# Minibinder design against a Chloroflexota lipoprotein

The target is a lipoprotein with a Yx(FWY)xxD motif from a Chloroflexota bacterium, or possibly one domain of it.

Target sequence: MRTLITSLATALLIASCGGAATNASPTPTSAAATAAPSPTIVAKIAIDATLGKILVDKNGMTLYQWAKDTDASSQCYDQCATFWPPFTVTAASVAADGVTTGKFGTSTRKDGALQVTFNSHPLYFYARDTAPGMANGNGSTGFGAVWTVVQIQ

Starting binder: QLPVTQMSPEQLVKMIIRIIRMMLQNIEKIEDNVEELERVAKGKDKSSKEKEEKMRKIMQEIEEDIDDLIMMVEFLMDLRRALRRKIRRQQ

Folding the sequences together gives this model.
């Protein structure tokens, strides 16, 4: 920084900057507010005569969680996934119809598929549930830990 | 991925083959663990308590593999039933 340039350049720059404020374009005030996209509804509540309110997919197929999953990262692959297919979606922001407590999300599987999570735990189907209203996987200990339906309050 | 009732005959046959291969793998695991159980039971390198603990863990693995094998048989029966229904509809 040379003091000789600042004394003459400051006078010209100040005069130029002082005049430039009159050409400011109007700023659109509403452009800063971007609404978050609405979540994709991928699940709903079904009423089971024995189990009460349980989480199902849009077709009424029962969803399960595995006690071996301690976070959103699935441990169920290979033989496990043949019997407990992951509940996968193409949308990253997901929710369930009628579920107001708890948090839905997704977790990326090793093959890049998005698996739905509820309260940071992955969701699965059971291969032996052949129709809506079946919950044949509840209480199973297949692959070394218990599988349970997702009960909703 | 698909419920058994929505699978094509080709998909049903492929799944049947896959389940049979999984059952063979599980039987091999059970056989290997039973042989290890025999080796541990005959071994004299360890205290009785260490031997018992190792045998208990091996038995637990065998029991889990048997339970999985039972589930595989049950699913195979579902697949067979579904395939039989699909073949009848073609006639």
């Amino acid at each position: 920084m040379r003091t000789l340039i600042t004394s003459l350049a400051t006078a010209l720059l100040i005069a130029s900057c002082g005049g430039a404020a009159t050409n400011a374009s109007p700023t659109p005030t509403s452009a800063a507010a971007t609404a978050a996209p609405s979540p994709t509804i991928v699940a709903k509540i079904a009423i089971d005569a024995t189990l009460g309110k349980i989480l199902v997919d849009k077709n009424g197929m029962t969803l399960y969680q595995w006690a071996k999953d301690t976070d959103a990262s699935s441990q169920c692959y290979d033989q496990c996934a043949t019997f407990w297919p992951p509940f996968t979606v193409t949308a990253a922001s997901v929710a369930a119809d009628g579920v107001t407590t708890g948090k839905f999300g997704t977790s990326t599987r090793k093959d890049g598929a998005l698996q739905v999570t509820f309260n940071s735990h992955p969701l699965y189907f059971y291969a032996r549930d052949t129709a809506p209203g079946m919950a044949n996987g509840n209480g199973s200990t297949g692959f070394g830990a218990v599988w349970t339906v997702v009960q909703i309050q | 991925q698909l419920p058994v009732t929505q699978m094509s005959p080709e998909q049903l046959v492929k799944m049947i083959i896959r389940i049979i291969r999984m059952m063979l793998q599980n039987i091999e695991k059970i056989e290997d663990n039973v042989e290890e159980l025999e080796r541990v039971a005959k071994g004299k390198d360890k205290s009785s308590k260490e031997k018992e603990e190792k045998m208990r863990k091996i038995m637990q693995e065998i029991e889990e593999d048997i339970d999985d094998l039972i589930m595989m048989v049950e699913f195979l029966m579902d697949l067979r039933r579904a395939l039989r229904r699909k073949i009848r509809r073609q006639q």

All structures and binding effects described here are computed, and none is measured.

## Around the target's Thr82, Phe83 and Arg128

What does p.Met15Lys do in the binder's first helix? Predicted affinity decreases, so the starting binder remains the working design. Methionine and lysine both merely graze the target's Thr82, and the contacts do not explain the loss.

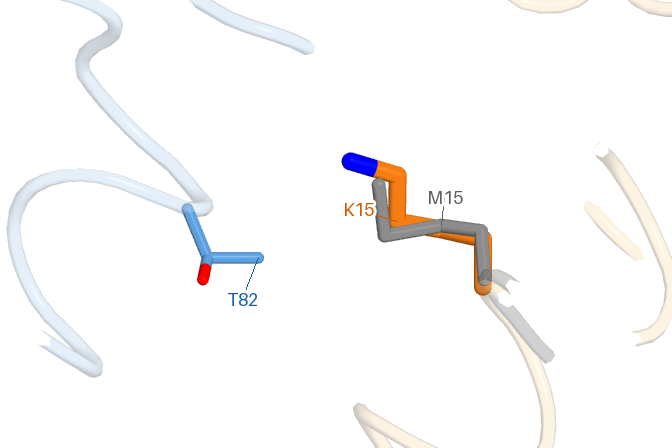
The p.Met15Lys substitution near Thr82, with the old side chain gray, the new one orange and target residues blue. The close-ups each come from a single predicted structure, whose polar contacts are dashed; the text counts only contacts that most of the models share.

How does the binder's second helix respond to p.Phe75Asp? Predicted affinity decreases sharply, and the mutant is discarded. Phe75 lies against the target's Phe83, Ala127 and Arg128, whereas the mutant cannot be placed reliably. A short, charged side chain probably cannot replace the ring's broad nonpolar surface.

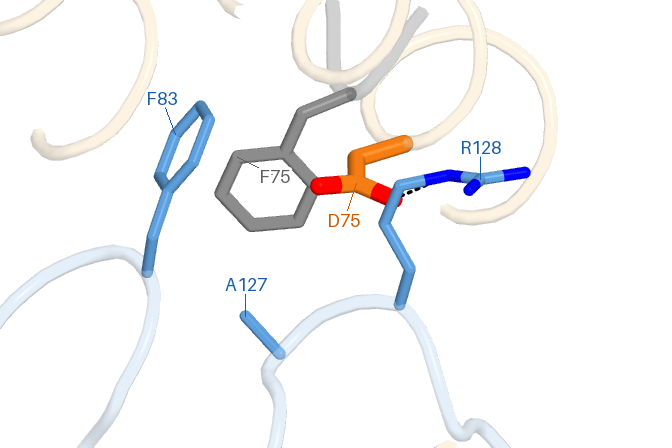
The p.Phe75Asp substitution with the target's Phe83, Ala127 and Arg128.

What follows from p.Val4Ile in the binder's N-terminal loop plus p.Glu74Leu in its second helix? Predicted affinity is essentially unchanged, and neither is kept. Val4 only brushes the target's Ala127 and Thr130, while Ile4 rests on Thr130. Leu74 trades glutamate's salt bridge with the target's Arg128 for packing against it. That bridge may be dispensable, or the new packing may offset its loss.

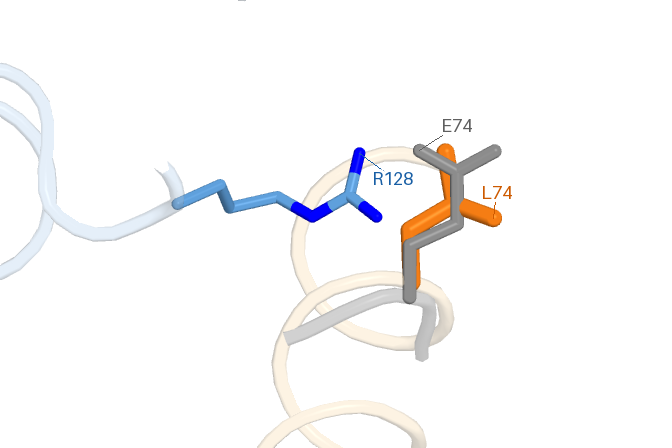
The p.Glu74Leu substitution beside the target's Arg128.

And if p.Pro3Glu, in the same loop, is paired with p.Asp78Ser in the second helix? A large decrease in predicted affinity rules the pair out, and no dependable binding mode emerges. Pro3 hardly reaches the target's Thr130, but Asp78 forms a salt bridge with Arg128 that neutral serine cannot. Losing it is a plausible cause, though the substitutions are not tested separately.

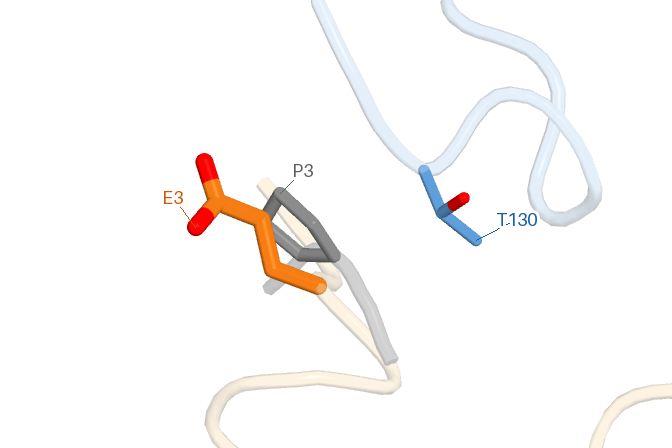
The p.Pro3Glu substitution near the target's Thr130.

## The face against the target's Phe83 and Phe143

How does a mutant with p.Glu64Met and p.Met71Lys, both in the second helix, fare? Predicted affinity decreases steeply, leaving the working design as it is. Glu64 only skims the target's Gly144, while Met71 nestles against Phe83 and Phe143. The mutant's position is uncertain. Burying a charge by those rings is probably costly, although Met64 may contribute.

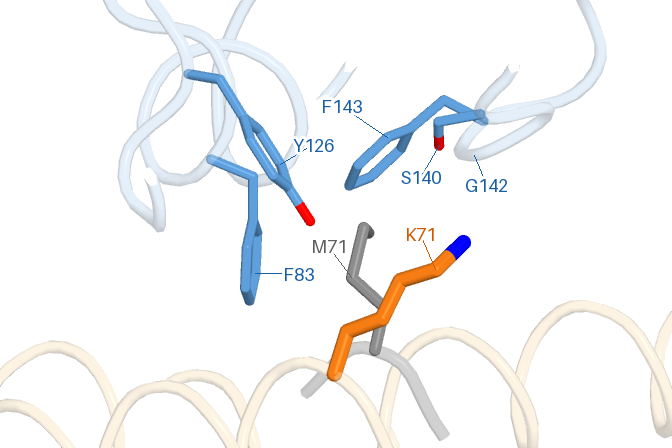
The p.Met71Lys substitution with nearby target residues, including Phe83 and Phe143.

What about a neutral polar side chain, as in p.Phe75Asn? Predicted affinity decreases greatly, and Phe75 stays. With the ring that covers the target's Phe83, Ala127 and Arg128 gone, no convincing complex is modelled. Since asparagine is uncharged, the earlier loss with aspartate probably reflects the missing ring and not just charge.

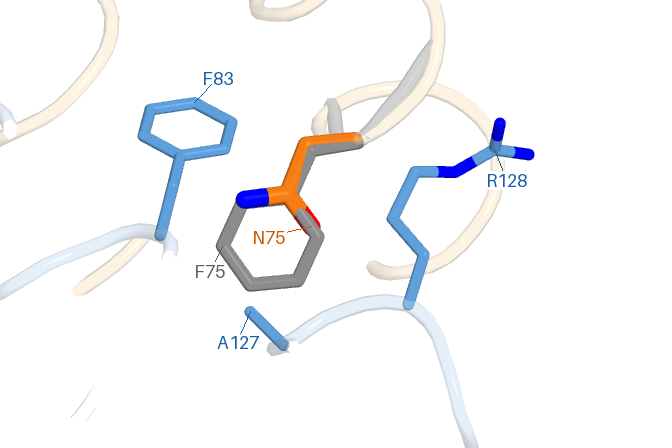
The p.Phe75Asn mutant laid onto the earlier design's pose, with the target's Phe83, Ala127 and Arg128.

What happens when p.Arg18Tyr in the first helix accompanies p.Met71Arg? The decrease in predicted affinity is large, and both are dropped. Arg18 hydrogen-bonds to and leans on the target's Thr82, and Met71 contacts Phe83 and Phe143, but the mutant has no trustworthy placement. The result echoes the Lys71 mutant, suggesting that this nonpolar site disfavors charge, though Tyr18 could share the blame.

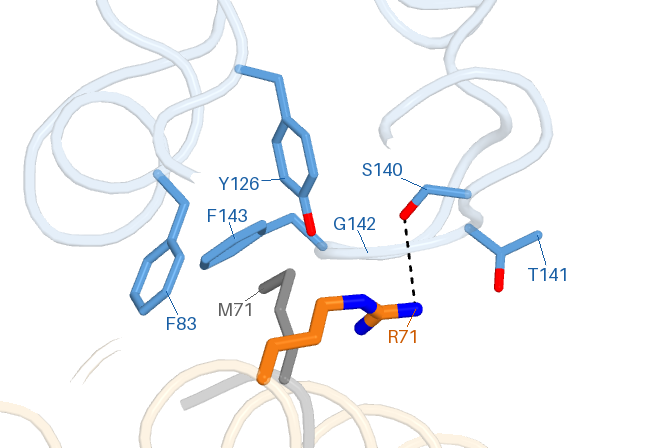
The p.Met71Arg substitution with nearby target residues, including Phe83 and Phe143.

Where does combining p.Glu64Ser with p.Phe75Tyr lead? Predicted affinity increases, and this mutant becomes the working design. Ser64, like glutamate, only grazes the target's Gly144. Tyr75 preserves the aromatic ring and its packing on Phe83, Ala127 and Arg128. The unchanged contacts do not explain the gain, and neither substitution can be credited alone.

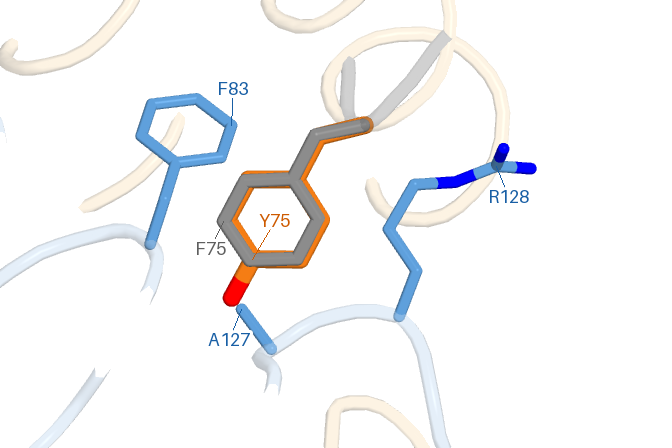
The p.Phe75Tyr substitution with the target's Phe83, Ala127 and Arg128.

What is the effect of p.Met22Phe in the first helix together with p.Asp78Glu? Predicted affinity decreases, so neither carries forward. Met22 reaches the target's Gln79, Thr82 and Phe83, while Phe22 loses Phe83. Glu78 retains the salt bridge to Arg128, and the binder's Met15 gains packing on Thr82. The rigid ring may fit less well than flexible methionine, but the longer acid could also matter.

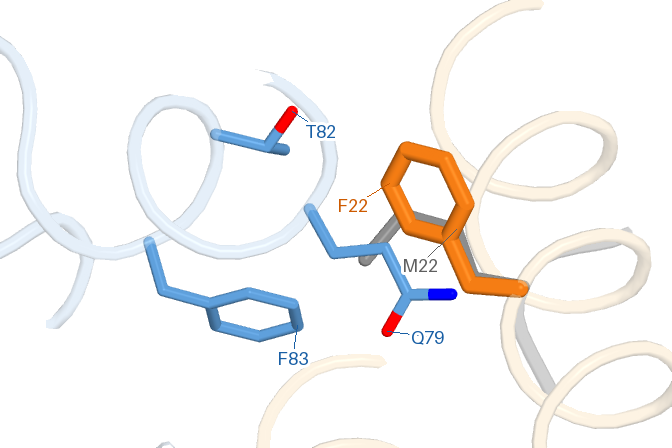
The p.Met22Phe substitution with the target's Gln79, Thr82 and Phe83.

## The binder's N-terminus and helices

What does p.Gln1Phe do at the tip of the binder's loop? Predicted affinity increases, and Phe1 joins Ser64 and Tyr75 in the working design. Gln1 hydrogen-bonds to the backbone of the target's Thr82 and touches Pro85. Phe1 gives up that bond but spreads across Met61, Pro85, Phe125, Tyr126 and Ala127, and the binder's Pro3 settles onto Thr130. Covering this largely nonpolar patch apparently outweighs the lost bond.

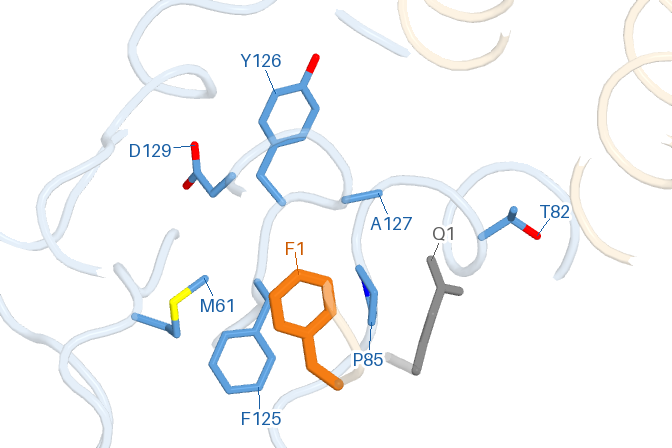
The p.Gln1Phe substitution with nearby target residues, including Met61, Pro85, Phe125, Tyr126 and Ala127.

Does p.Ser48Gly, in the second helix, matter? Predicted affinity stays about level, and Ser48 is retained. Neither residue makes lasting contact with the target. Glycine tends to loosen helices, but no such cost shows here.

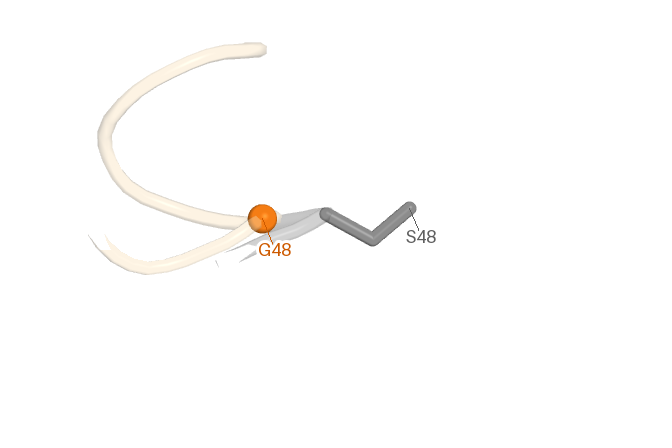
The p.Ser48Gly substitution, with no target residue close enough to draw.

How do p.Gln25Arg in the first helix and p.Tyr75Glu act together? Predicted affinity decreases drastically, and the mutant is set aside. Gln25 hydrogen-bonds to the target's Gln79, and Tyr75 covers Phe83, Ala127 and Arg128. With both replaced, the binding mode is unresolved. Losing the ring fits the aspartate and asparagine results, and leaves the effect of Arg25 unknown.

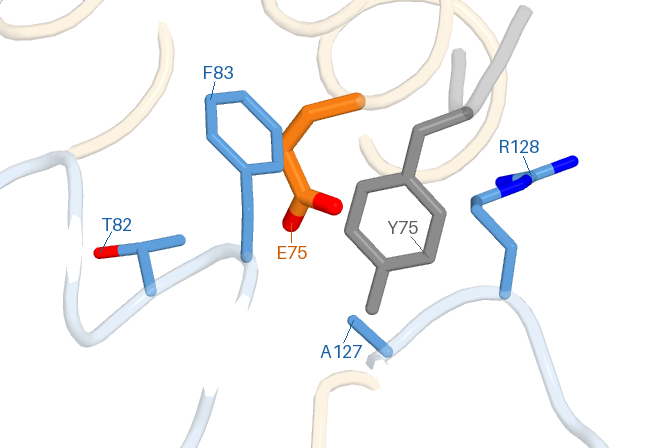
The p.Tyr75Glu substitution with the target's Thr82, Phe83, Ala127 and Arg128.

What comes of p.Met15Asp with p.Met71Tyr? There is a large decrease in predicted affinity, and both methionines stay. Asp15 loses the faint contact with the target's Thr82. Tyr71 keeps Phe83, packs on Gly142, and hydrogen-bonds to Ser140 and the Gly142 backbone, but leaves Phe143. The binder's Asp68 also loses its hydrogen bond to the Phe143 backbone, and Tyr75 comes off Arg128. The bulky ring may disturb its neighbors despite its new bonds, although Asp15 may contribute too.

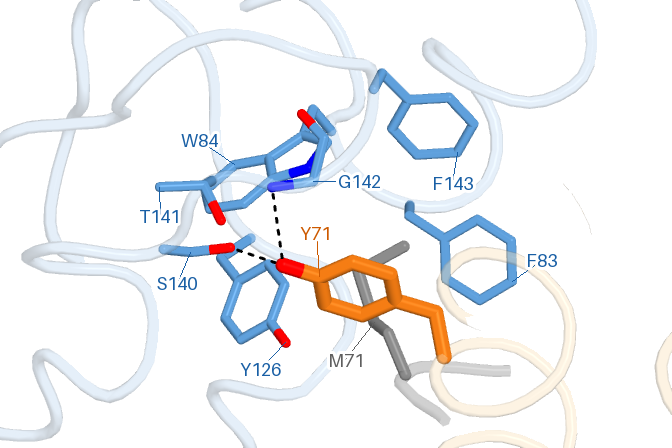
The p.Met71Tyr substitution with nearby target residues, including Phe83, Ser140, Gly142 and Phe143.

How does an aliphatic side chain, p.Phe1Ile, compare? Predicted affinity decreases, so Phe1 remains. Of the target patch that phenylalanine covers, isoleucine holds only Pro85, although the binder's Arg18 regains packing on Thr82. Being nonpolar seems insufficient here without the ring's reach.

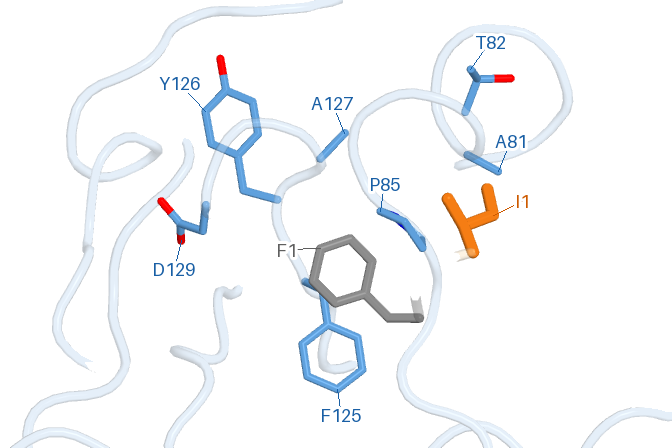
The p.Phe1Ile substitution with nearby target residues, including Pro85, Phe125, Tyr126 and Ala127.

What does reversing a charge in the first helix with p.Glu10Arg do? Predicted affinity barely moves, and the substitution is not adopted. Neither side chain engages the target steadily, which probably explains the indifference.

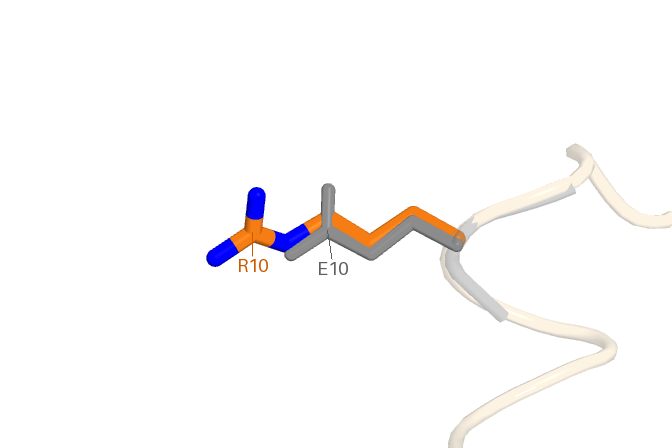
The p.Glu10Arg substitution, with no target residue near enough to show.

## The whole interface

The best design overall carries p.Gln1Phe, p.Glu64Ser and p.Phe75Tyr. Its predicted affinity exceeds that of the starting binder, and its interface is modelled with confidence.

Final binder: FLPVTQMSPEQLVKMIIRIIRMMLQNIEKIEDNVEELERVAKGKDKSSKEKEEKMRKIMQEIESDIDDLIMMVEYLMDLRRALRRKIRRQQ

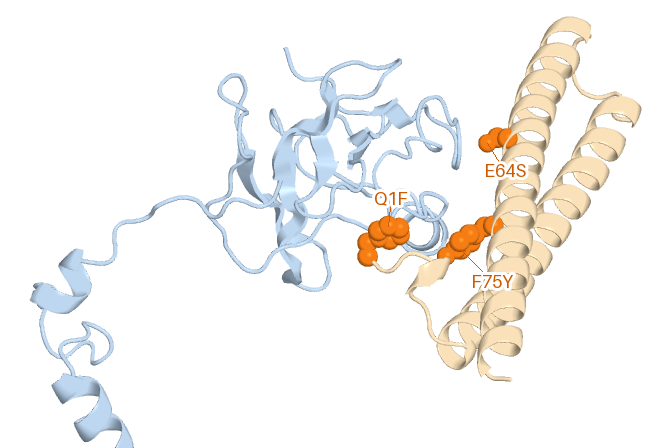
The final complex, with the target pale blue, the binder pale orange and the side chains that differ from the start as orange spheres.

The predictions favor a nonpolar core around the target's Phe83, supplied by the binder's Ile19, Met22, Met71, Met72 and an aromatic ring at position 75. They also favor phenylalanine at binder position 1, spanning the target patch around Pro85 and Tyr126.

Polar contacts frame this core. The binder's Arg18 pairs with the target's Thr82, Gln25 with Gln79, and Asp68 with the Phe143 backbone. Glu74 and Asp78 both bridge to the target's Arg128, with the acid at 78 seemingly harder to spare. The binder's Arg81 puts a like charge near Arg128, an untested feature.

The predictions argue against nonaromatic polar residues at binder position 75, lysine at 15 and isoleucine at 1. On evidence from paired substitutions only, they also disfavor charged residues or tyrosine at 71 and phenylalanine at 22.